Student: Which surface does this nanobody cover on its target, the carrier domain of the hybrid PKS-NRPS synthetase opdA from Penicillium oxalicum?

Target: PKLSLRQSELRILWEKVLPPTSHPLMAESDFFLEGGNSLRLLKLQHAIKESMGTSITTRELYEASTLQKMTMLVDLER

Starting nanobody: EVQLVESGGGLVQPGGSLRLSCAASGRTDGILLTGWFRQAPGKGRELVASISSDGDSTYYPDSVEGRFTISRDNAKRMVYLQMNSLRAEDTAVYYCAALARRRGGGLELYWGQGTQVTVSS

In silico complex, binder last:
């Protein structure tokens, strides 16, 4: 699967907070189906702020929980 | 649910211009942002422009910055992509997509069926 550069940047952050996966994360991968939870989402929020400079609420991240949707939100909110 | 219909694709020579249109219908009041993606053969979908529902924020990747301009007309529920200085590598199917709230909560990404843009001599 081919991720955009921005999706790949966000995927790296997902991989830092999620448990190891047996398959590559794809655009349609869902953070919670890949082992995410409320605590891991908070860690992801922090990582997004530190690495990408974007402040996004946990509600927004929860609602846009696939890699593709979350990347669109992060890109626009910077 | 949101329905999106693209138009304006076609064949154009290098250096030329095209304007794509995306008409939105259905439950459009929940749209947070609309974007244009493109997909060339054998490649993944690449976001090339996005615009917030209020029009205040736009995003472009480096590959199209300065050549593509996204705009919206809320009264007509239209989003446009002005593509200038077109190159062969811009050849792709272009899709309109909207990130919008669903009735049960959460955000969903709705897609149009695509319009072909071909840049060739």
């Amino acid at each position: 699967p081919k991720l955009s550069l921005r999706q790949s940047e966000l995927r790296i952050l997902w991989e830092k907070v999620l448990p190891p996966t047996s398959h590559p994360l794809m655009a349609e991968s869902d953070f919670f189906l890949e082992g995410g939870n409320s605590l891991r989402l908070l860690k992801l929020q922090h990582a997004i702020k530190e690495s990408m400079g974007t402040s996004i609420t946990t509600r927004e991240l929860y609602e846009a929980s696939t890699l593709q949707k979350m990347t669109m939100l992060v890109d626009l909110e910077r | 649910e949101v329905q999106l219909v693209e138009s304006g694709g076609g064949l154009v020579q290098p250096g030329g211009s095209l304007r794509l249109s995306c008409a939105a219908s259905g439950r459009t009041d929940g749209i947070l942002l609309t974007g244009w993606f493109r997909q060339a053969p054998g490649k993944g979908r690449e976001l090339v422009a996005s615009i917030s529902s209020d029009g205040d924020s736009t995003y472009y990747p480096d590959s199209v910055e300065g050549r593509f301009t996204i705009s919206r007309d809320n009264a007509k529920r239209m989003v446009y992509l002005q593509m200038n200085s077109l190159r062969a590598e811009d050849t792709a199917v272009y899709y309109c997509a909207a990130l919008a709230r669903r009735r049960g909560g959460g955000l969903e990404l709705y897609w149009g069926q695509g319009t072909q843009v071909t840049v060739s001599s």

Tutor: A mostly helical patch, with greasy Met72 and Leu76 amid charged Glu63, Lys69 and Asp75. Numbering is sequential along each chain, with no antibody scheme. Structures and binding outcomes alike are predictions, with no affinity measurements behind them. Each variant is compared with the template, the best design so far.

Student: What does Leu33→Val + Ser50→Lys + Arg101→Gln do to the nanobody?

Tutor: Computed binding drops sharply, with no reliable pose. In the template, CDR1's Leu33 rests on target Met72 and Leu76, CDR2's Ser50 grazes Leu76, and CDR3's Arg101 forms a salt bridge with Glu63, despite the target's positive Arg59 nearby. Valine is shorter, lysine adds charge beside a greasy spot, and glutamine cannot form that bridge. Any could be responsible.

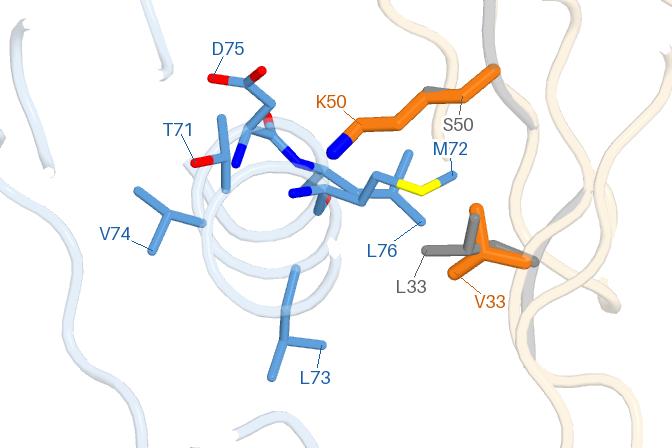
Ser50→Lys and Leu33→Val laid onto the earlier pose near target Met72 and Leu76, with old side chains gray, new ones orange and target residues blue. In every panel, a dashed line is a polar contact in that particular model; the description keeps to bonds found in a majority of the models.

Student: And Leu99→Arg + Gly106→Asn, in CDR3?

Tutor: It is predicted to bind far worse, without a trustworthy pose. Leu99 lies against target Lys69, which might repel arginine. Gly106 only brushes target Glu63, but its flexibility may matter.

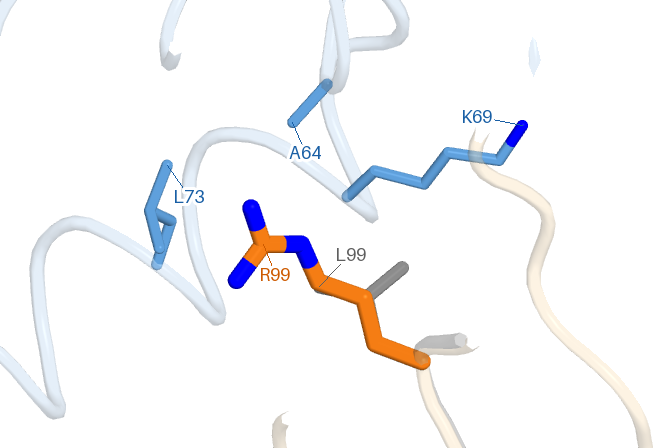
Leu99→Arg laid onto the earlier pose near target Ala64, Lys69 and Leu73.

Student: Ser52→Trp + Ser57→Asp + Tyr59→Glu, in CDR2?

Tutor: The predicted effect is strongly negative, and the pose uncertain. Ser52 skims target Leu76, Ser57 rests on it, and Tyr59 lies against Asp75 and Arg78. Tryptophan could crowd the site, and the new acids could be repelled by target Asp75 and Glu77.

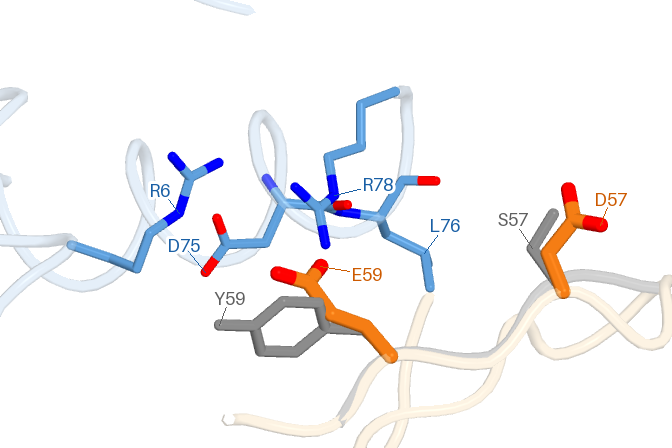
Tyr59→Glu and Ser57→Asp laid onto the earlier pose near target Asp75, Leu76 and Arg78.

Student: Leu107→Ile alone?

Tutor: This CDR3 swap is predicted to be very harmful, leaving no dependable pose. Leu107 touches target Glu63 and Ala64, while its backbone hydrogen-bonds to Glu63's backbone and to Lys69. Isoleucine branches closer to the backbone and may disturb that fit.

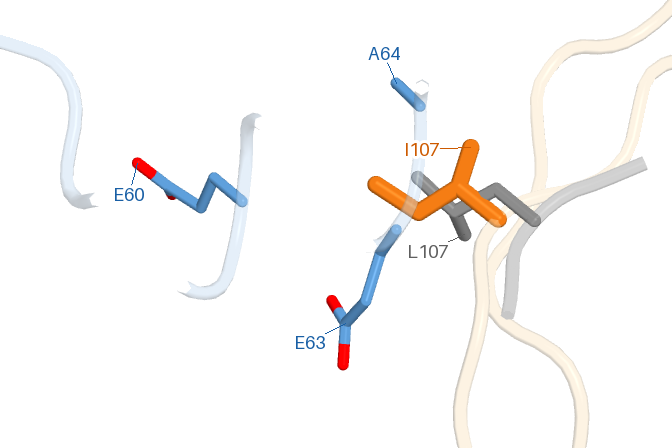
Leu107→Ile near target Glu60, Glu63 and Ala64.

Student: Ser50→Val + Tyr59→Lys + Leu107→Asn?

Tutor: Computed binding goes far down, and the pose is unresolved. Valine adds bulk near target Leu76, lysine replaces the ring against Asp75 and Arg78, and polar asparagine may pack poorly on Glu63 and Ala64. Their effects cannot be separated.

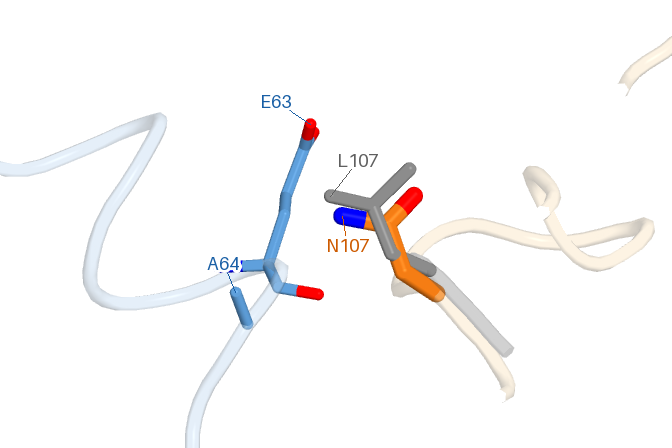
Leu107→Asn near target Glu63 and Ala64.

Student: Tyr59→His + Leu99→Tyr?

Tutor: The pair is predicted to bind much worse, with no clear placement. Histidine offers target Asp75 and Arg78 a smaller ring, while tyrosine may be too bulky beside Lys69.

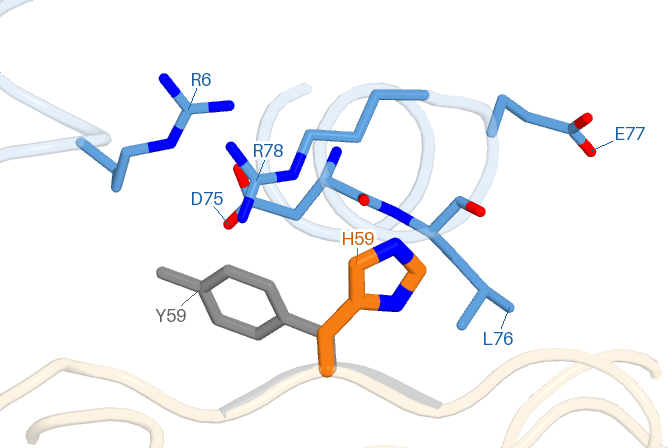
Tyr59→His laid onto the earlier pose near target Asp75, Leu76 and Arg78.

Student: Leu33→Phe + Arg101→Ser?

Tutor: The predicted effect is heavily negative, again without a credible pose. Phenylalanine may overfill the space by target Met72 and Leu76, and serine gives up the salt bridge to Glu63.

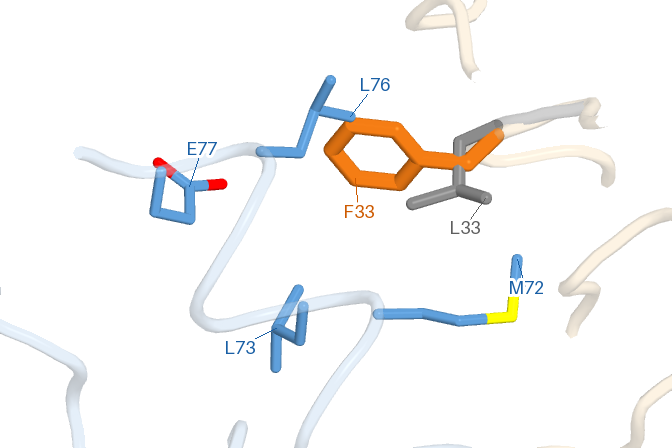
Leu33→Phe laid onto the earlier pose near target Met72, Leu73 and Leu76.

Student: Ser52→Leu + Tyr59→Gln + Leu109→Gln?

Tutor: Computed binding falls steeply, and no pose is convincing. CDR3's Leu109 sits against target Gln68 and Met72, so glutamine makes a greasy contact polar. Losing the Tyr59 ring, or adding bulk near target Leu76, could also contribute.

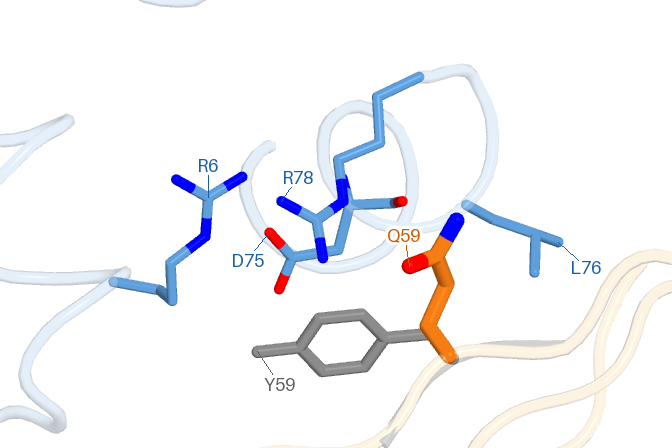
Tyr59→Gln laid onto the earlier pose near target Asp75, Leu76 and Arg78.

Student: Leu33→Ala + Glu108→Ile?

Tutor: These are predicted to be very harmful together, leaving the placement uncertain. Alanine probably covers less of target Met72 and Leu76, and isoleucine cannot keep the salt bridge from CDR3's Glu108 to target Lys69.

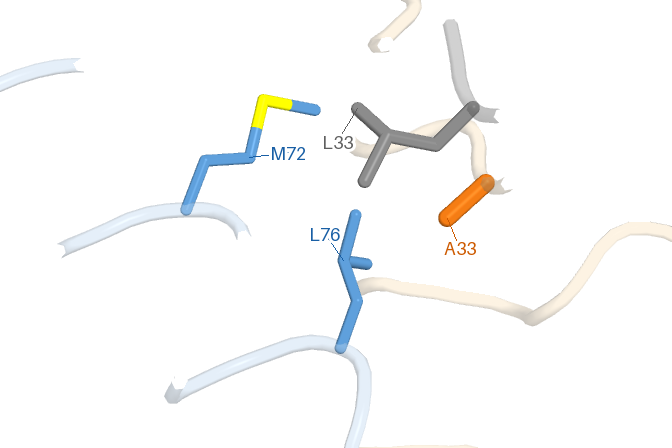
Leu33→Ala near target Met72 and Leu76.

Student: Ser57→Lys?

Tutor: Computed binding goes up sharply, making this the template. Serine rested on target Leu76; lysine keeps that contact, reaches Glu77 and forms a salt bridge with it. A long chain with a positive tip seems to suit a greasy residue beside an acid. The gain comes despite Leu107 losing its backbone hydrogen bond to target Glu63.

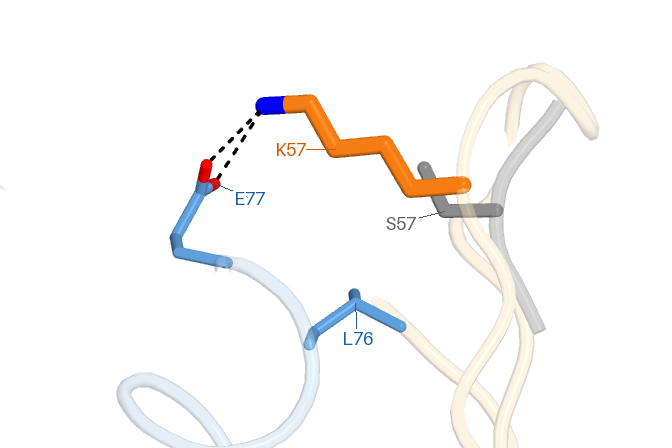
Ser57→Lys near target Leu76 and Glu77.

Student: Leu33→Ile + Ile51→His?

Tutor: The predicted effect is positive, and both carry forward. Ile33 adds target Leu73 to its contacts with Met72 and Leu76, while CDR2's residue 51 only grazes Leu76 either way. Leu107 regains its bond to target Glu63, and Leu99 loses a contact with Leu73. Better greasy packing is plausible, but neither swap is isolated.

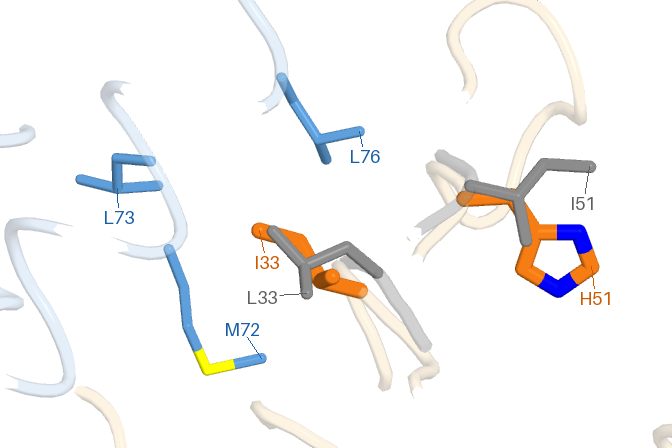
Leu33→Ile and Ile51→His near target Met72, Leu73 and Leu76.

Student: Tyr59→Ser?

Tutor: It is predicted to bind worse. In this template, tyrosine lies against target Asp75, Leu76 and Arg78 and hydrogen-bonds to Arg78. Serine still touches Asp75 and Leu76 and bonds to Asp75's backbone, but loses Arg78. Although Ser50 now rests on target Leu76, the ring's reach appears more valuable.

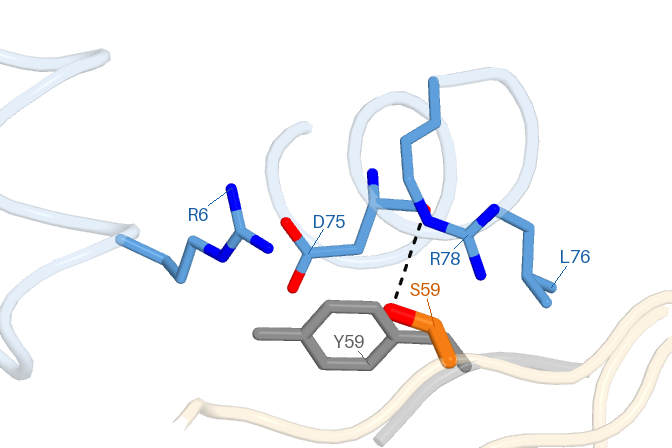
Tyr59→Ser near target Asp75, Leu76 and Arg78.

Student: Glu108→Tyr + Leu109→Tyr?

Tutor: Computed binding plunges, and no reliable pose remains. Tyrosine cannot form Glu108's salt bridge with target Lys69, and a ring may not fit where Leu109 meets Gln68, Lys69 and Met72.

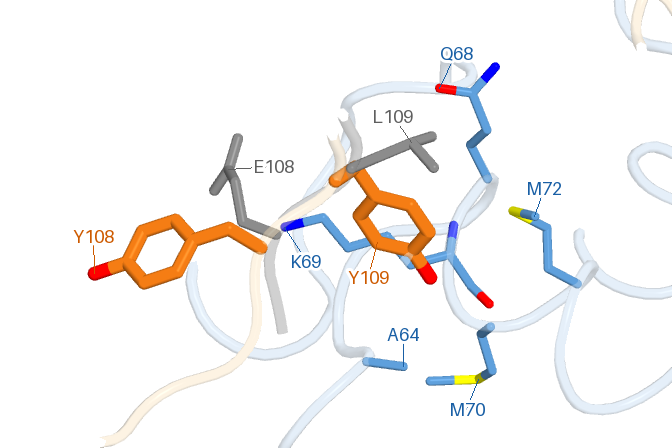
Leu109→Tyr and Glu108→Tyr laid onto the earlier pose near target Gln68, Lys69 and Met72.

Student: Ile33→Pro?

Tutor: This is predicted to be harmful. The pose shifts, and proline touches target Leu76 and Glu77, leaving Met72 and Leu73. Ser53 gains hydrogen bonds to target Glu77 and Ser50 settles on Leu76, but Lys57 loses its salt bridge and Tyr59 loses Asp75. Isoleucine's packing probably helps hold CDR2 in position.

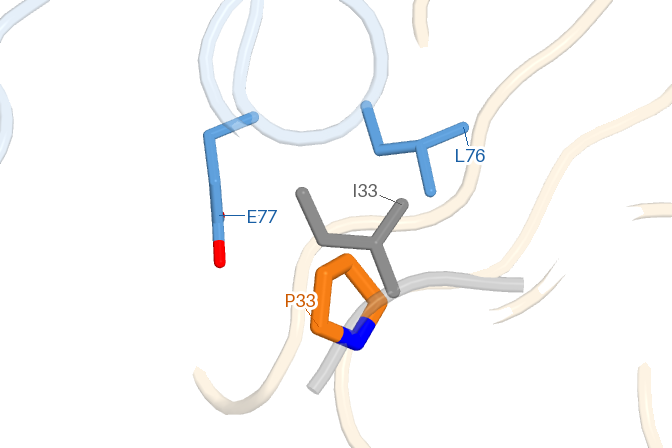
Ile33→Pro near target Leu76 and Glu77, with the old binder laid onto the new pose.

Student: Leu32→Val + Leu107→Met + Glu108→Asp?

Tutor: The variant is predicted to bind better and becomes the template. CDR1's residue 32 has no steady target contact before or after. Met107 keeps the backbone bonds to target Glu63 and Lys69 and still rests on Glu63, but leaves Ala64. The shorter Asp108 loses the salt bridge and only brushes Lys69. Flexible methionine may fit well, but the contacts don't explain the gain, and no single swap can be credited.

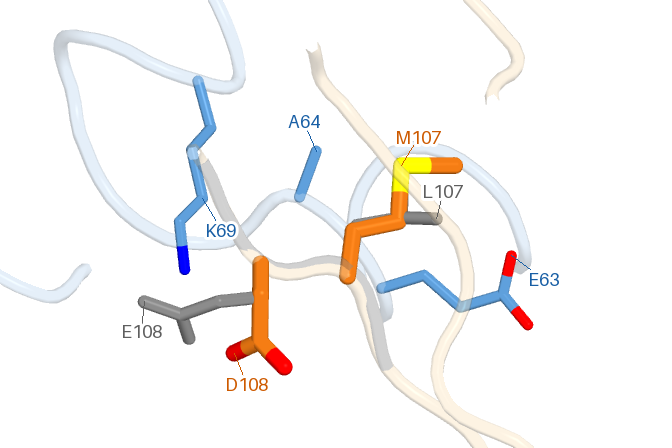
Leu107→Met and Glu108→Asp near target Glu63, Ala64 and Lys69.

Student: Ser53→Gly, in CDR2?

Tutor: Computed binding is about the same, so the template stays. Neither residue steadily touches the target. Framework Leu47 loses its contact with target Asp75, at no evident cost.

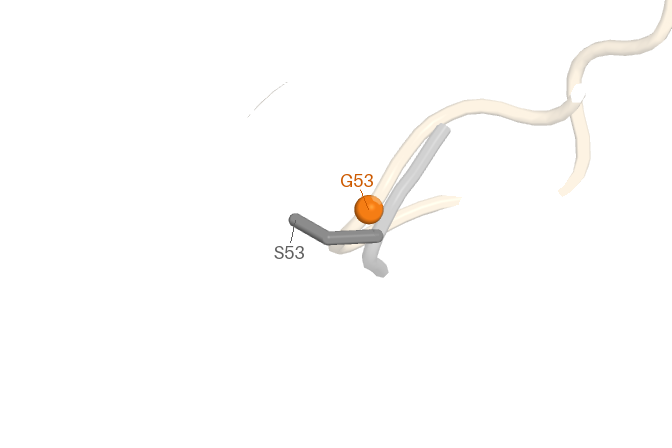
Ser53→Gly, with no target residue close enough to draw.

Student: Ala100→Val, in CDR3?

Tutor: It is predicted to be harmless but no help, and is not kept. Neither side chain makes a lasting target contact, which probably explains the indifference.

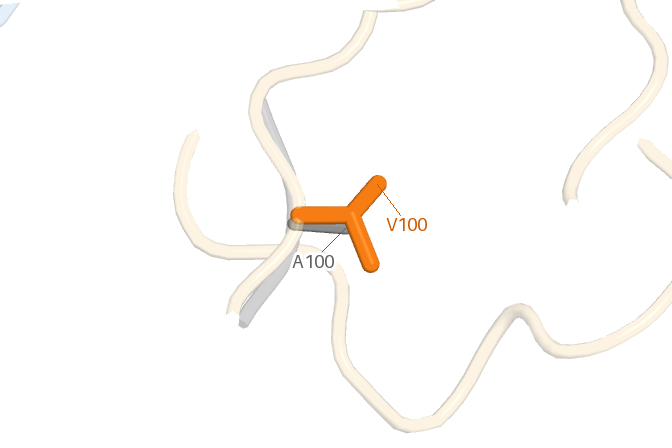
Ala100→Val, with no target residue close enough to draw.

Student: Which design is best overall?

Tutor: The one carrying Leu32→Val + Leu33→Ile + Ile51→His + Ser57→Lys + Leu107→Met + Glu108→Asp. It is predicted to bind far better than the start, with a confidently modelled interface.

Final nanobody: EVQLVESGGGLVQPGGSLRLSCAASGRTDGIVITGWFRQAPGKGRELVASHSSDGDKTYYPDSVEGRFTISRDNAKRMVYLQMNSLRAEDTAVYYCAALARRRGGGMDLYWGQGTQVTVSS

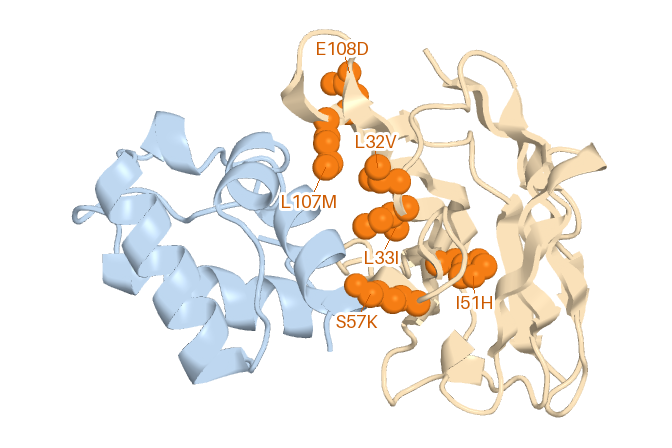
The final complex, target pale blue and binder pale orange, with side chains that differ from the start as orange spheres.

Student: What does this target want from a binder?

Tutor: The predictions favor greasy side chains over its helical patch: Ile33 on target Met72, Leu73 and Leu76, Leu109 on Gln68, Lys69 and Met72, and Leu99 on Lys69. Framework Phe37, Leu47 and Trp111 add contacts with target Met72, Asp75 and Gln68, respectively.

The clearest preference is for a long, positive side chain at binder position 57, pairing with target Glu77. Tyrosine suits position 59, over target Asp75 and Leu76, and leucine or methionine suits 107, whose backbone bonds to target Glu63 and Lys69. Arg101 also pairs with Glu63, though its value is never isolated, while the salt bridge from position 108 appears dispensable.

The predictions argue against proline at 33, serine at 59 and isoleucine at 107. Acids in CDR2 and bulky rings at 33, 99 or 109 look risky too, but that evidence comes only from combined swaps.